Target, a bacterial DUF2249 domain-containing protein: MSVPEQGPAARERLLDVNDLEPPEPMERALDALEQLPPGHYLRMLLHREPYLLYPLLDEDGFRFETRPGRRALFEILIWRVGDEDAERAVLASP

Starting antibody Fv: VH: QVQLQQWGAGLLKPSETLSLTCAVYGGSIDGTVWSWIRQPPGKGLEWIGEIDQNGYPFYNPSLKSRVTMSVDTSKNQFSLKVSSVTAADTAVYFCARLRSRIDLRDVWGKGTTVTVSS VL: QSVLTQPPSASGTPGQRVSISCSGSSSNIGVNFVWWYQQLPGTAPKLLIFDNNKRPSGVPDRFSGSKSGTSASLAISGLRSEDEADYYCAAVDSNTGILVFGTGTKVTVL

A model of the two together, with the target as the first chain:
């Protein structure tokens, strides 16, 4: 499929859990990651840091980068270890 | 560098409301999460709660029914209230910005001693 | 007390190695990162170790942390008189979502 714009947003899957309290954001993130296509990354929007999620991501073969965000206090970008297309998209994303 | 200054009434009678304020200097209150932690005399630390710049709080369940936190972005301050105090609330109260992946250095106030008389 | 359990005290002479244990559960230390705080007499706590074994900028490498199962450990090598302080472990508990502190260990330098 030809996509007119090939920027990092074309490879982003958005999960907005900014209004939810623990443990729901973690549950929603794990569901989304299970369905994450190759070459894509998840952007997760939260109002508090997901401390519970981080060790699980490490164990389950994901990399992540937490950034301060404009739409939410925390924005966490998550992708599979070894997925170079996803990683390039993350590094190129705002 | 970010610094915290805190103040409030230090001597209370049972059933009164504890009220403390923490001012943020050298940085903005926006874009991060602020916490209150207390330490009873000769005892360990107890996390009370945290609040973001939009005033959305998360409290320790053991204190939730008596705790209210607030943010005043125009004054670059955040506050703690604990209602219906008893002697068990006697402690040093600290405001803090705890380390997170977006705020890499923890910053603590100097503490405010609160004593609840018998 | 429903907190992380530490020995109440530990001691050593200058230059020795002191270790402080921190015992938790499968809902906190078992699944979450461990932090350590140092509290010098009359002062606020200061973050000493984060994410089990990492040091913030400015913390000497003679402080080290480790974690195994539901327990964590802080080690102080080359003990110095300025290390005399209270030390607290901490971890987020999955059942409550809140930060839980250890009972604290007073380190005395003999």
């Amino acid at each position: 499929m030809s996509v007119p714009e090939q920027g990092p947003a074309a490879r982003e899957r958005l999960l907005d859990v900014n209004d939810l309290e623990p443990p729901e954001p973690m549950e929603r993130a794990l569901d989304a990651l299970e369905q994450l296509p190759p070459g894509h990354y998840l952007r997760m929007l939260l109002h508090r840091e997901p401390y519970l999620l981080y060790p699980l991501l490490d164990e389950d073969g994901f990399r992540f980068e937490t950034r301060p965000g404009r739409r939410a206090l925390f924005e966490i970008l998550i992708w599979r270890v070894g997925d170079e297309d996803a990683e390039r998209a993350v590094l190129a994303s705002p | 560098q970010v610094q915290l200054q805190q103040w409030g009434a230090g001597l209370l009678k049972p059933s009164e409301t504890l009220s403390l304020t923490c001012a943020v200097y050298g940085g903005s209150i926006d874009g991060t999460v602020w916490s209150w932690i207390r330490q009873p005399p000769g005892k360990g630390l107890e996390w009370i709660g945290e609040i973001d710049q939009n005033g959305y709080p998360f409290y320790n369940p053991s204190l939730k029914s008596r705790v209210t936190m607030s943010v005043d972005t125009s004054k670059n301050q955040f506050s703690l209230k604990v209602s219906s105090v008893t002697a068990a609330d006697t402690a040093v109260y600290f405001c803090a910005r705890l380390r997170s992946r977006i705020d890499l250095r923890d910053v603590w106030g100097k503490g405010t001693t609160v004593t609840v008389s018998s | 007390q429903s907190v992380l359990t530490q020995p109440p005290s530990a001691s050593g002479t200058p230059g020795q190695r002191v270790s402080i244990s921190c015992s938790g559960s499968s809902s906190n230390i078992g699944v979450n990162f461990v932090w350590w705080y140092q509290q010098l007499p009359g002062t606020a706590p200061k973050l000493l170790i984060f994410d089990n074994n990492k040091r913030p900028s400015g913390v000497p490498d003679r402080f080290s942390g480790s974690k195994s199962g539901t327990s964590a450990s802080l080690a102080i090598s080359g003990l110095r008189s300025e290390d005399e302080a209270d030390y607290y472990c901490a971890a987020v508990d999955s059942n409550t979502g809140i930060l839980v502190f250890g009972t604290g260990t007073k380190v005395t330098v003999l």

The site combines helical target residues (P23, Y51, L52, Y54, P55, D58), strand residues (F64, T66, R67, P68, F74) and loop residues (N18, D19, E21, P22, H47, R48, E49, L73). Numbering runs sequentially along each chain shown and follows no antibody scheme. All structures and outcomes here are computed predictions, untested by experiment. Each mutant is made from, and compared with, the incumbent, meaning the best design so far.

What does light-chain F33W, a larger aromatic ring in CDR-L1, do?

Result: The predicted effect is positive, and this mutant becomes the incumbent. The phenylalanine rests against target Y54 and P55. Tryptophan keeps both contacts and also reaches target D58, so the benefit probably comes from covering more of this helical surface.

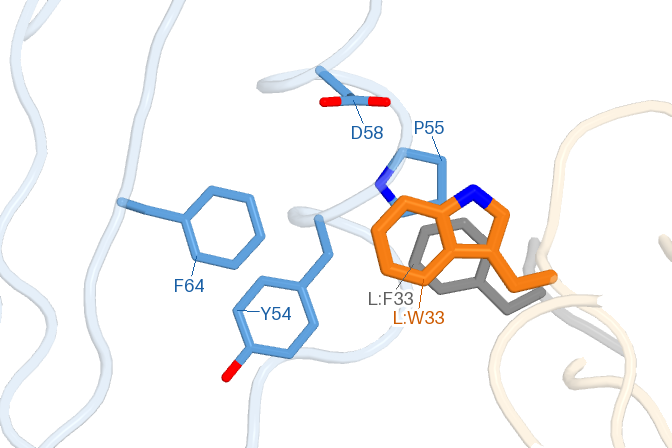
Light-chain F33W, with the old side chain in gray, the new one in orange, and target Y54, P55, D58 and F64 in blue. Only one of the repeated predictions is pictured each time, with dashes for its possible hydrogen bonds; the text follows the consensus of the predictions, so the two can differ.

How does heavy-chain E50Q, in CDR-H2, fare?

Result: It brings a large predicted loss and is set aside. The glutamate forms a salt bridge with target R48, whereas the mutant cannot be placed reliably on the target. Glutamine is about the same size but neutral, which suggests that the charge pairing matters.

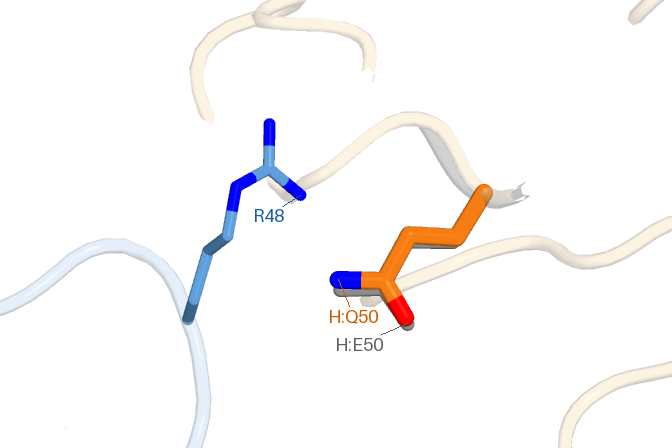
Heavy-chain E50Q, overlaid on the incumbent's pose, with target R48.

What happens with heavy-chain R101L, in CDR-H3?

Result: The replacement is computed to be strongly unfavorable. Arginine makes a backbone hydrogen bond to target E49 and lies against target E49, Y54, F64 and T66. With leucine, no dependable arrangement emerges. A shorter, branched, neutral side chain may lack both the reach and the charge to suit an acid flanked by aromatic rings.

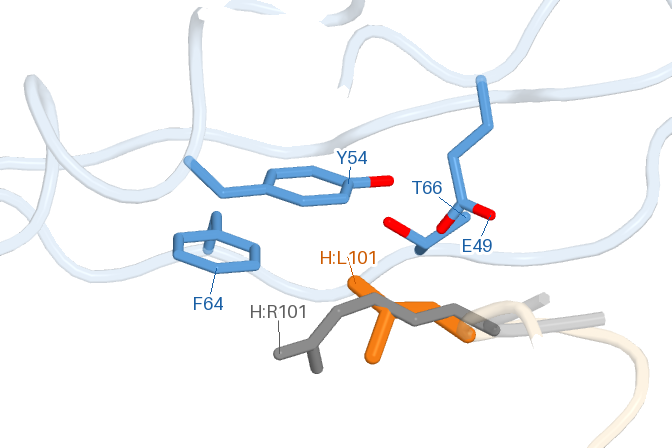
Heavy-chain R101L among target E49, Y54, F64 and T66.

What is the effect of light-chain V92E, in CDR-L3?

Result: The predicted effect is negative, so valine stays. It sits against target Y51 and L52, while the mutant's placement is uncertain. A likely cost is drawing a charged group out of water and into a largely nonpolar contact.

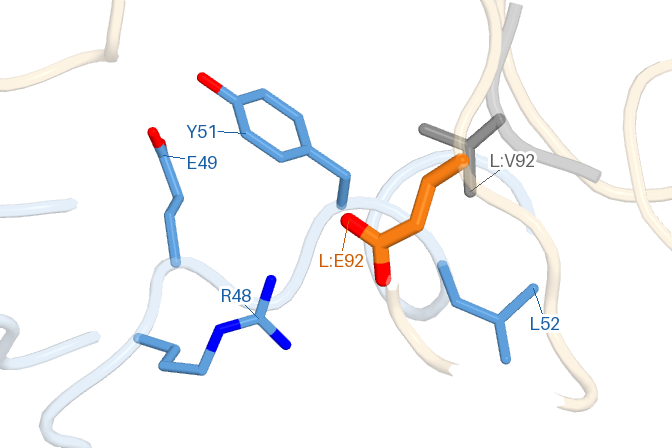
Light-chain V92E near target R48, E49, Y51 and L52.

How does heavy-chain R101E, a charge reversal in CDR-H3, compare?

Result: A large predicted loss leaves the incumbent in place. The mutant has no trustworthy pose in which to trace the arginine's former contacts. Glutamate would put a negative charge beside target E49, making repulsion a plausible contributor, although the leucine mutant suggests that losing the long, positive side chain is costly in itself.

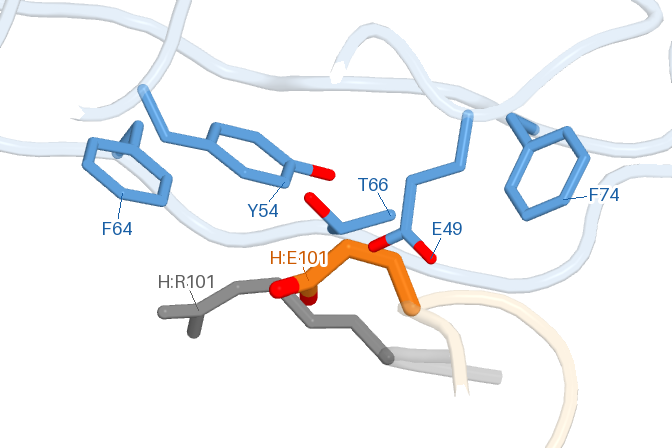
Heavy-chain R101E, overlaid on the incumbent's pose, with target E49, Y54, F64, T66 and F74.

What follows from heavy-chain F58R, in CDR-H2?

Result: The predicted effect is strongly negative, and phenylalanine is kept. Its ring lies against target R48, and aromatic faces are good partners for arginine's flat, positive end. The mutant's geometry is unresolved, but it presumably trades that pairing for two like charges close together.

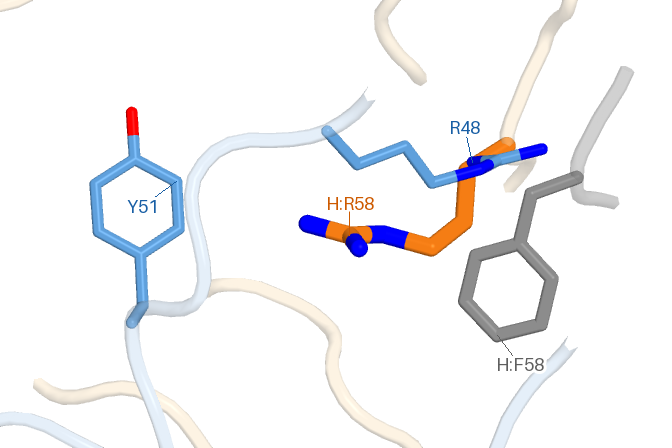
Heavy-chain F58R with target R48 and Y51.

What does light-chain S94D do in CDR-L3?

Result: This mutant is computed to be much less favorable and is dropped. Serine only grazes target L52, and the aspartate version has no reliable placement. So faint a contact does not explain so large an effect. A charge beside leucine, or a disturbed loop shape, might be responsible.

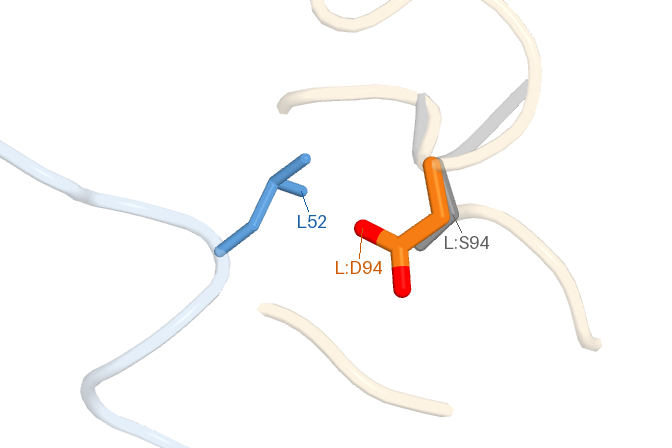
Light-chain S94D, overlaid on the incumbent's pose, with target L52.

How does light-chain W33P, in CDR-L1, turn out?

Result: The predicted loss is large, so tryptophan remains. Its rings span target Y54, P55 and D58, whereas the proline mutant cannot be positioned with confidence. Proline offers far less surface and also constrains the backbone, and either could contribute.

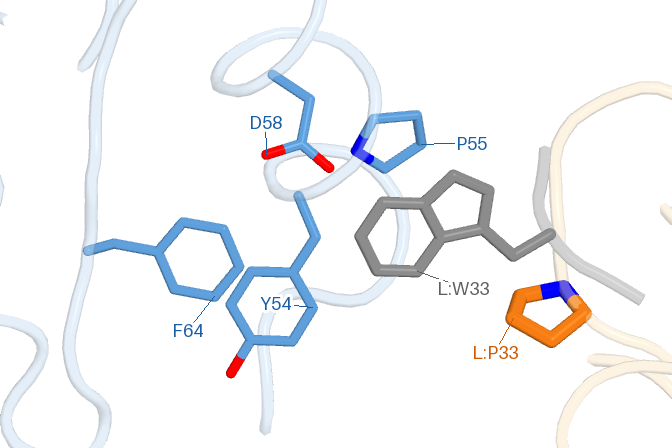
Light-chain W33P beside target Y54, P55, D58 and F64.

What comes of light-chain G97F, in CDR-L3?

Result: A predicted gain makes this the new incumbent. Glycine scarcely meets target L52, but phenylalanine settles against target P22, P23 and L52. Elsewhere, heavy-chain F58 gains contact with target P22, and light-chain S94 closes in on target L52. The ring appears to cover an unused nonpolar patch and may help seat its neighbors.

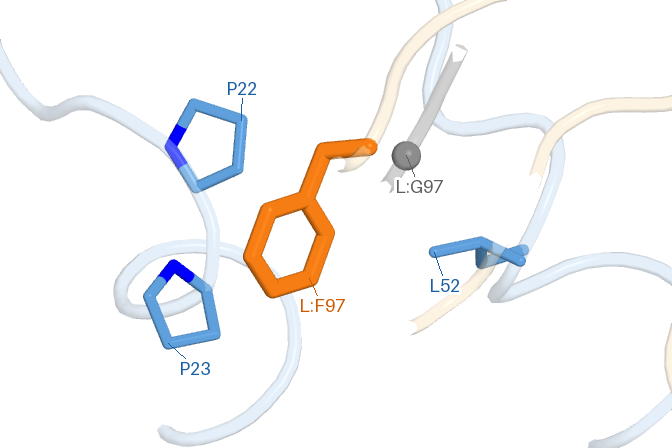
Light-chain G97F with target P22, P23 and L52.

What is the outcome of light-chain N32A, in CDR-L1?

Result: The replacement is computed to be favorable and is carried forward. Asparagine presses against target L52, while alanine only brushes target L52 and P55. Light-chain S94 also loses its packing against target L52. These thinner contacts do not account for the gain, though removing a polar amide from beside a leucine may help.

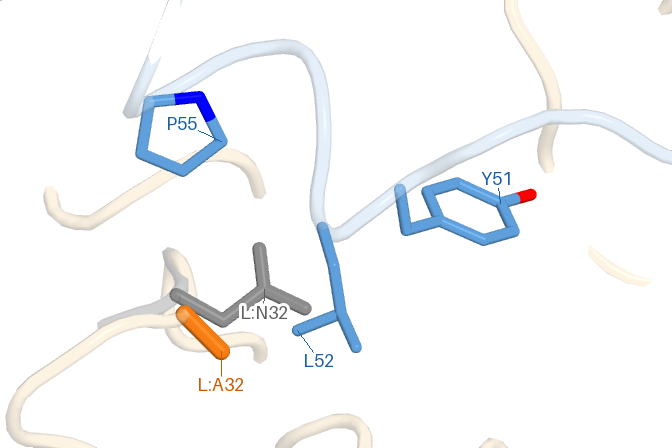
Light-chain N32A near target Y51, L52 and P55.

How does heavy-chain P57T, in CDR-H2, compare?

Result: Its predicted effect is positive, and it joins the incumbent. The position gives up a backbone hydrogen bond to target R48 and now just skims target E21. Meanwhile, heavy-chain E50 gains packing against target R48, and heavy-chain Y56 against target H47. Releasing proline's constraint may let the loop present these neighbors better.

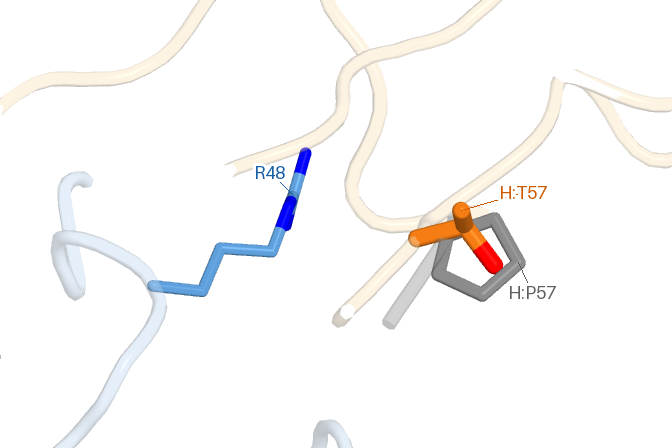
Heavy-chain P57T with target R48.

What happens with heavy-chain R99Q, in CDR-H3?

Result: The prediction is essentially unchanged, and the incumbent stands. Both residues make a backbone hydrogen bond to target Y51, and light-chain S94 regains its packing against target L52 in the mutant. The bond survives the replacement, so a positive charge seems dispensable here.

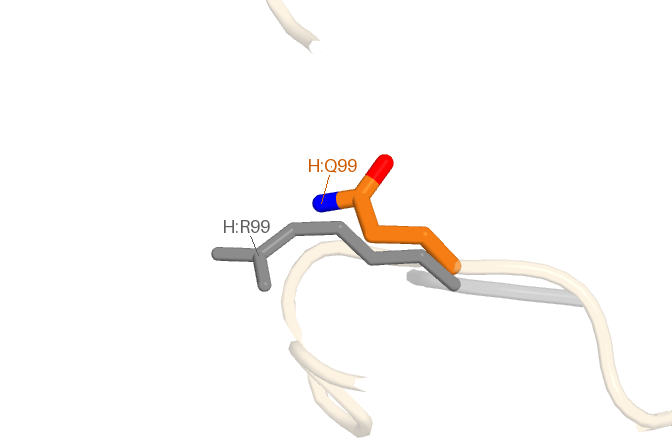
Heavy-chain R99Q, with no target residue near enough to be drawn.

What does heavy-chain R101K do in CDR-H3?

Result: It is computed to be about neutral, so arginine is retained. Lysine preserves the backbone hydrogen bond to target E49 and the contacts with target E49, Y54, F64 and T66. Set beside the leucine and glutamate mutants, this suggests that the position needs a long, positive side chain, which either residue supplies.

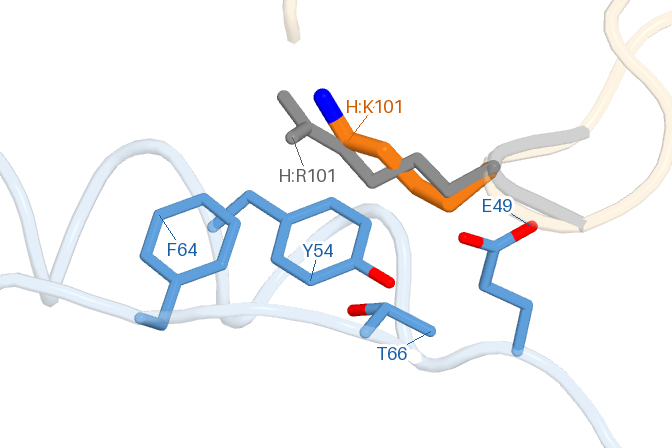
Heavy-chain R101K among target E49, Y54, F64 and T66.

How does heavy-chain S100N, in CDR-H3, fare?

Result: There is no clear predicted gain or loss, and serine stays. It lightly touches target E49, Y51 and F74, while asparagine leans more fully on target F74. However, heavy-chain R99 loses its backbone hydrogen bond to target Y51, and heavy-chain I102 its packing against target L73. These changes may cancel out.

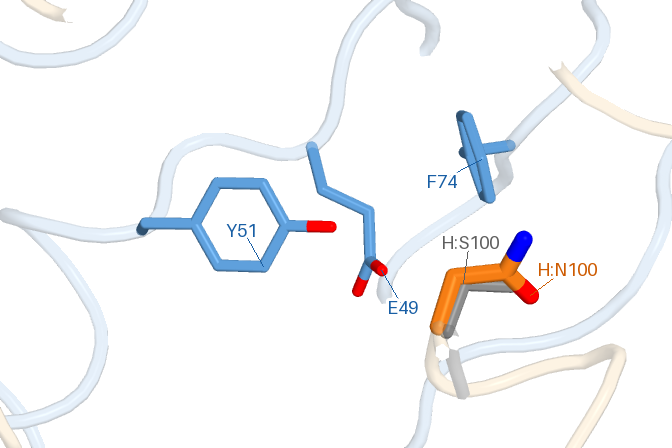
Heavy-chain S100N near target E49, Y51 and F74.

What is the effect of light-chain V92I, in CDR-L3?

Result: The predicted effect is roughly neutral, and the replacement is not adopted. Isoleucine meets target Y51 and L52 just as valine does. Given the glutamate mutant, nonpolar character seems to matter more here than a small difference in size.

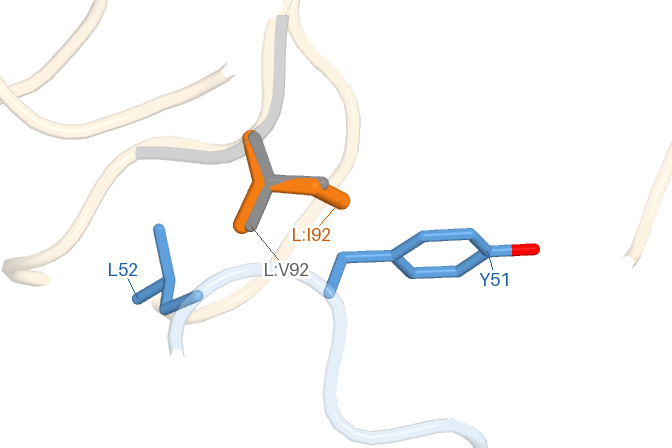
Light-chain V92I beside target Y51 and L52.

The best design overall carries light-chain N32A+F33W+G97F and heavy-chain P57T. It is computed to be far more favorable than the start, and its interface is predicted with confidence.

Its sequence: VH: QVQLQQWGAGLLKPSETLSLTCAVYGGSIDGTVWSWIRQPPGKGLEWIGEIDQNGYTFYNPSLKSRVTMSVDTSKNQFSLKVSSVTAADTAVYFCARLRSRIDLRDVWGKGTTVTVSS VL: QSVLTQPPSASGTPGQRVSISCSGSSSNIGVAWVWWYQQLPGTAPKLLIFDNNKRPSGVPDRFSGSKSGTSASLAISGLRSEDEADYYCAAVDSNTFILVFGTGTKVTVL

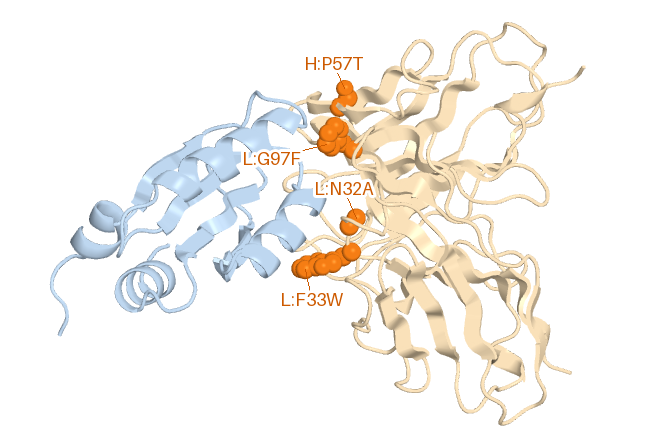
The whole final complex, with the target in pale blue, the binder in pale orange and the side chains that differ from the start as orange spheres.

Against this target, the predictions favor matched charges surrounded by aromatic and nonpolar contacts. Target R48 is best served by an acid at heavy-chain 50 and an aromatic ring at heavy-chain 58. Target E49 and its aromatic neighbors call for arginine or lysine at heavy-chain 101. The stretch from target Y51 to D58 favors tryptophan at light-chain 33, valine or isoleucine at light-chain 92, and alanine over asparagine at light-chain 32. Phenylalanine at light-chain 97 extends the interface to target P22 and P23, and in the final model that residue also makes a backbone hydrogen bond to target R48. Threonine is preferred to proline at heavy-chain 57, apparently through its neighbors.

Other modelled contacts are untested by replacement: heavy-chain V33 and I102 against target F74, heavy-chain D52 against target L73, light-chain W35 against target Y51, and a hydrogen bond from heavy-chain Y56 to target D19. The predictions argue against neutralizing heavy-chain 50, removing or reversing the charge at heavy-chain 101, putting arginine at heavy-chain 58 or proline at light-chain 33, and bringing acids toward target L52 at light-chain 92 or 94.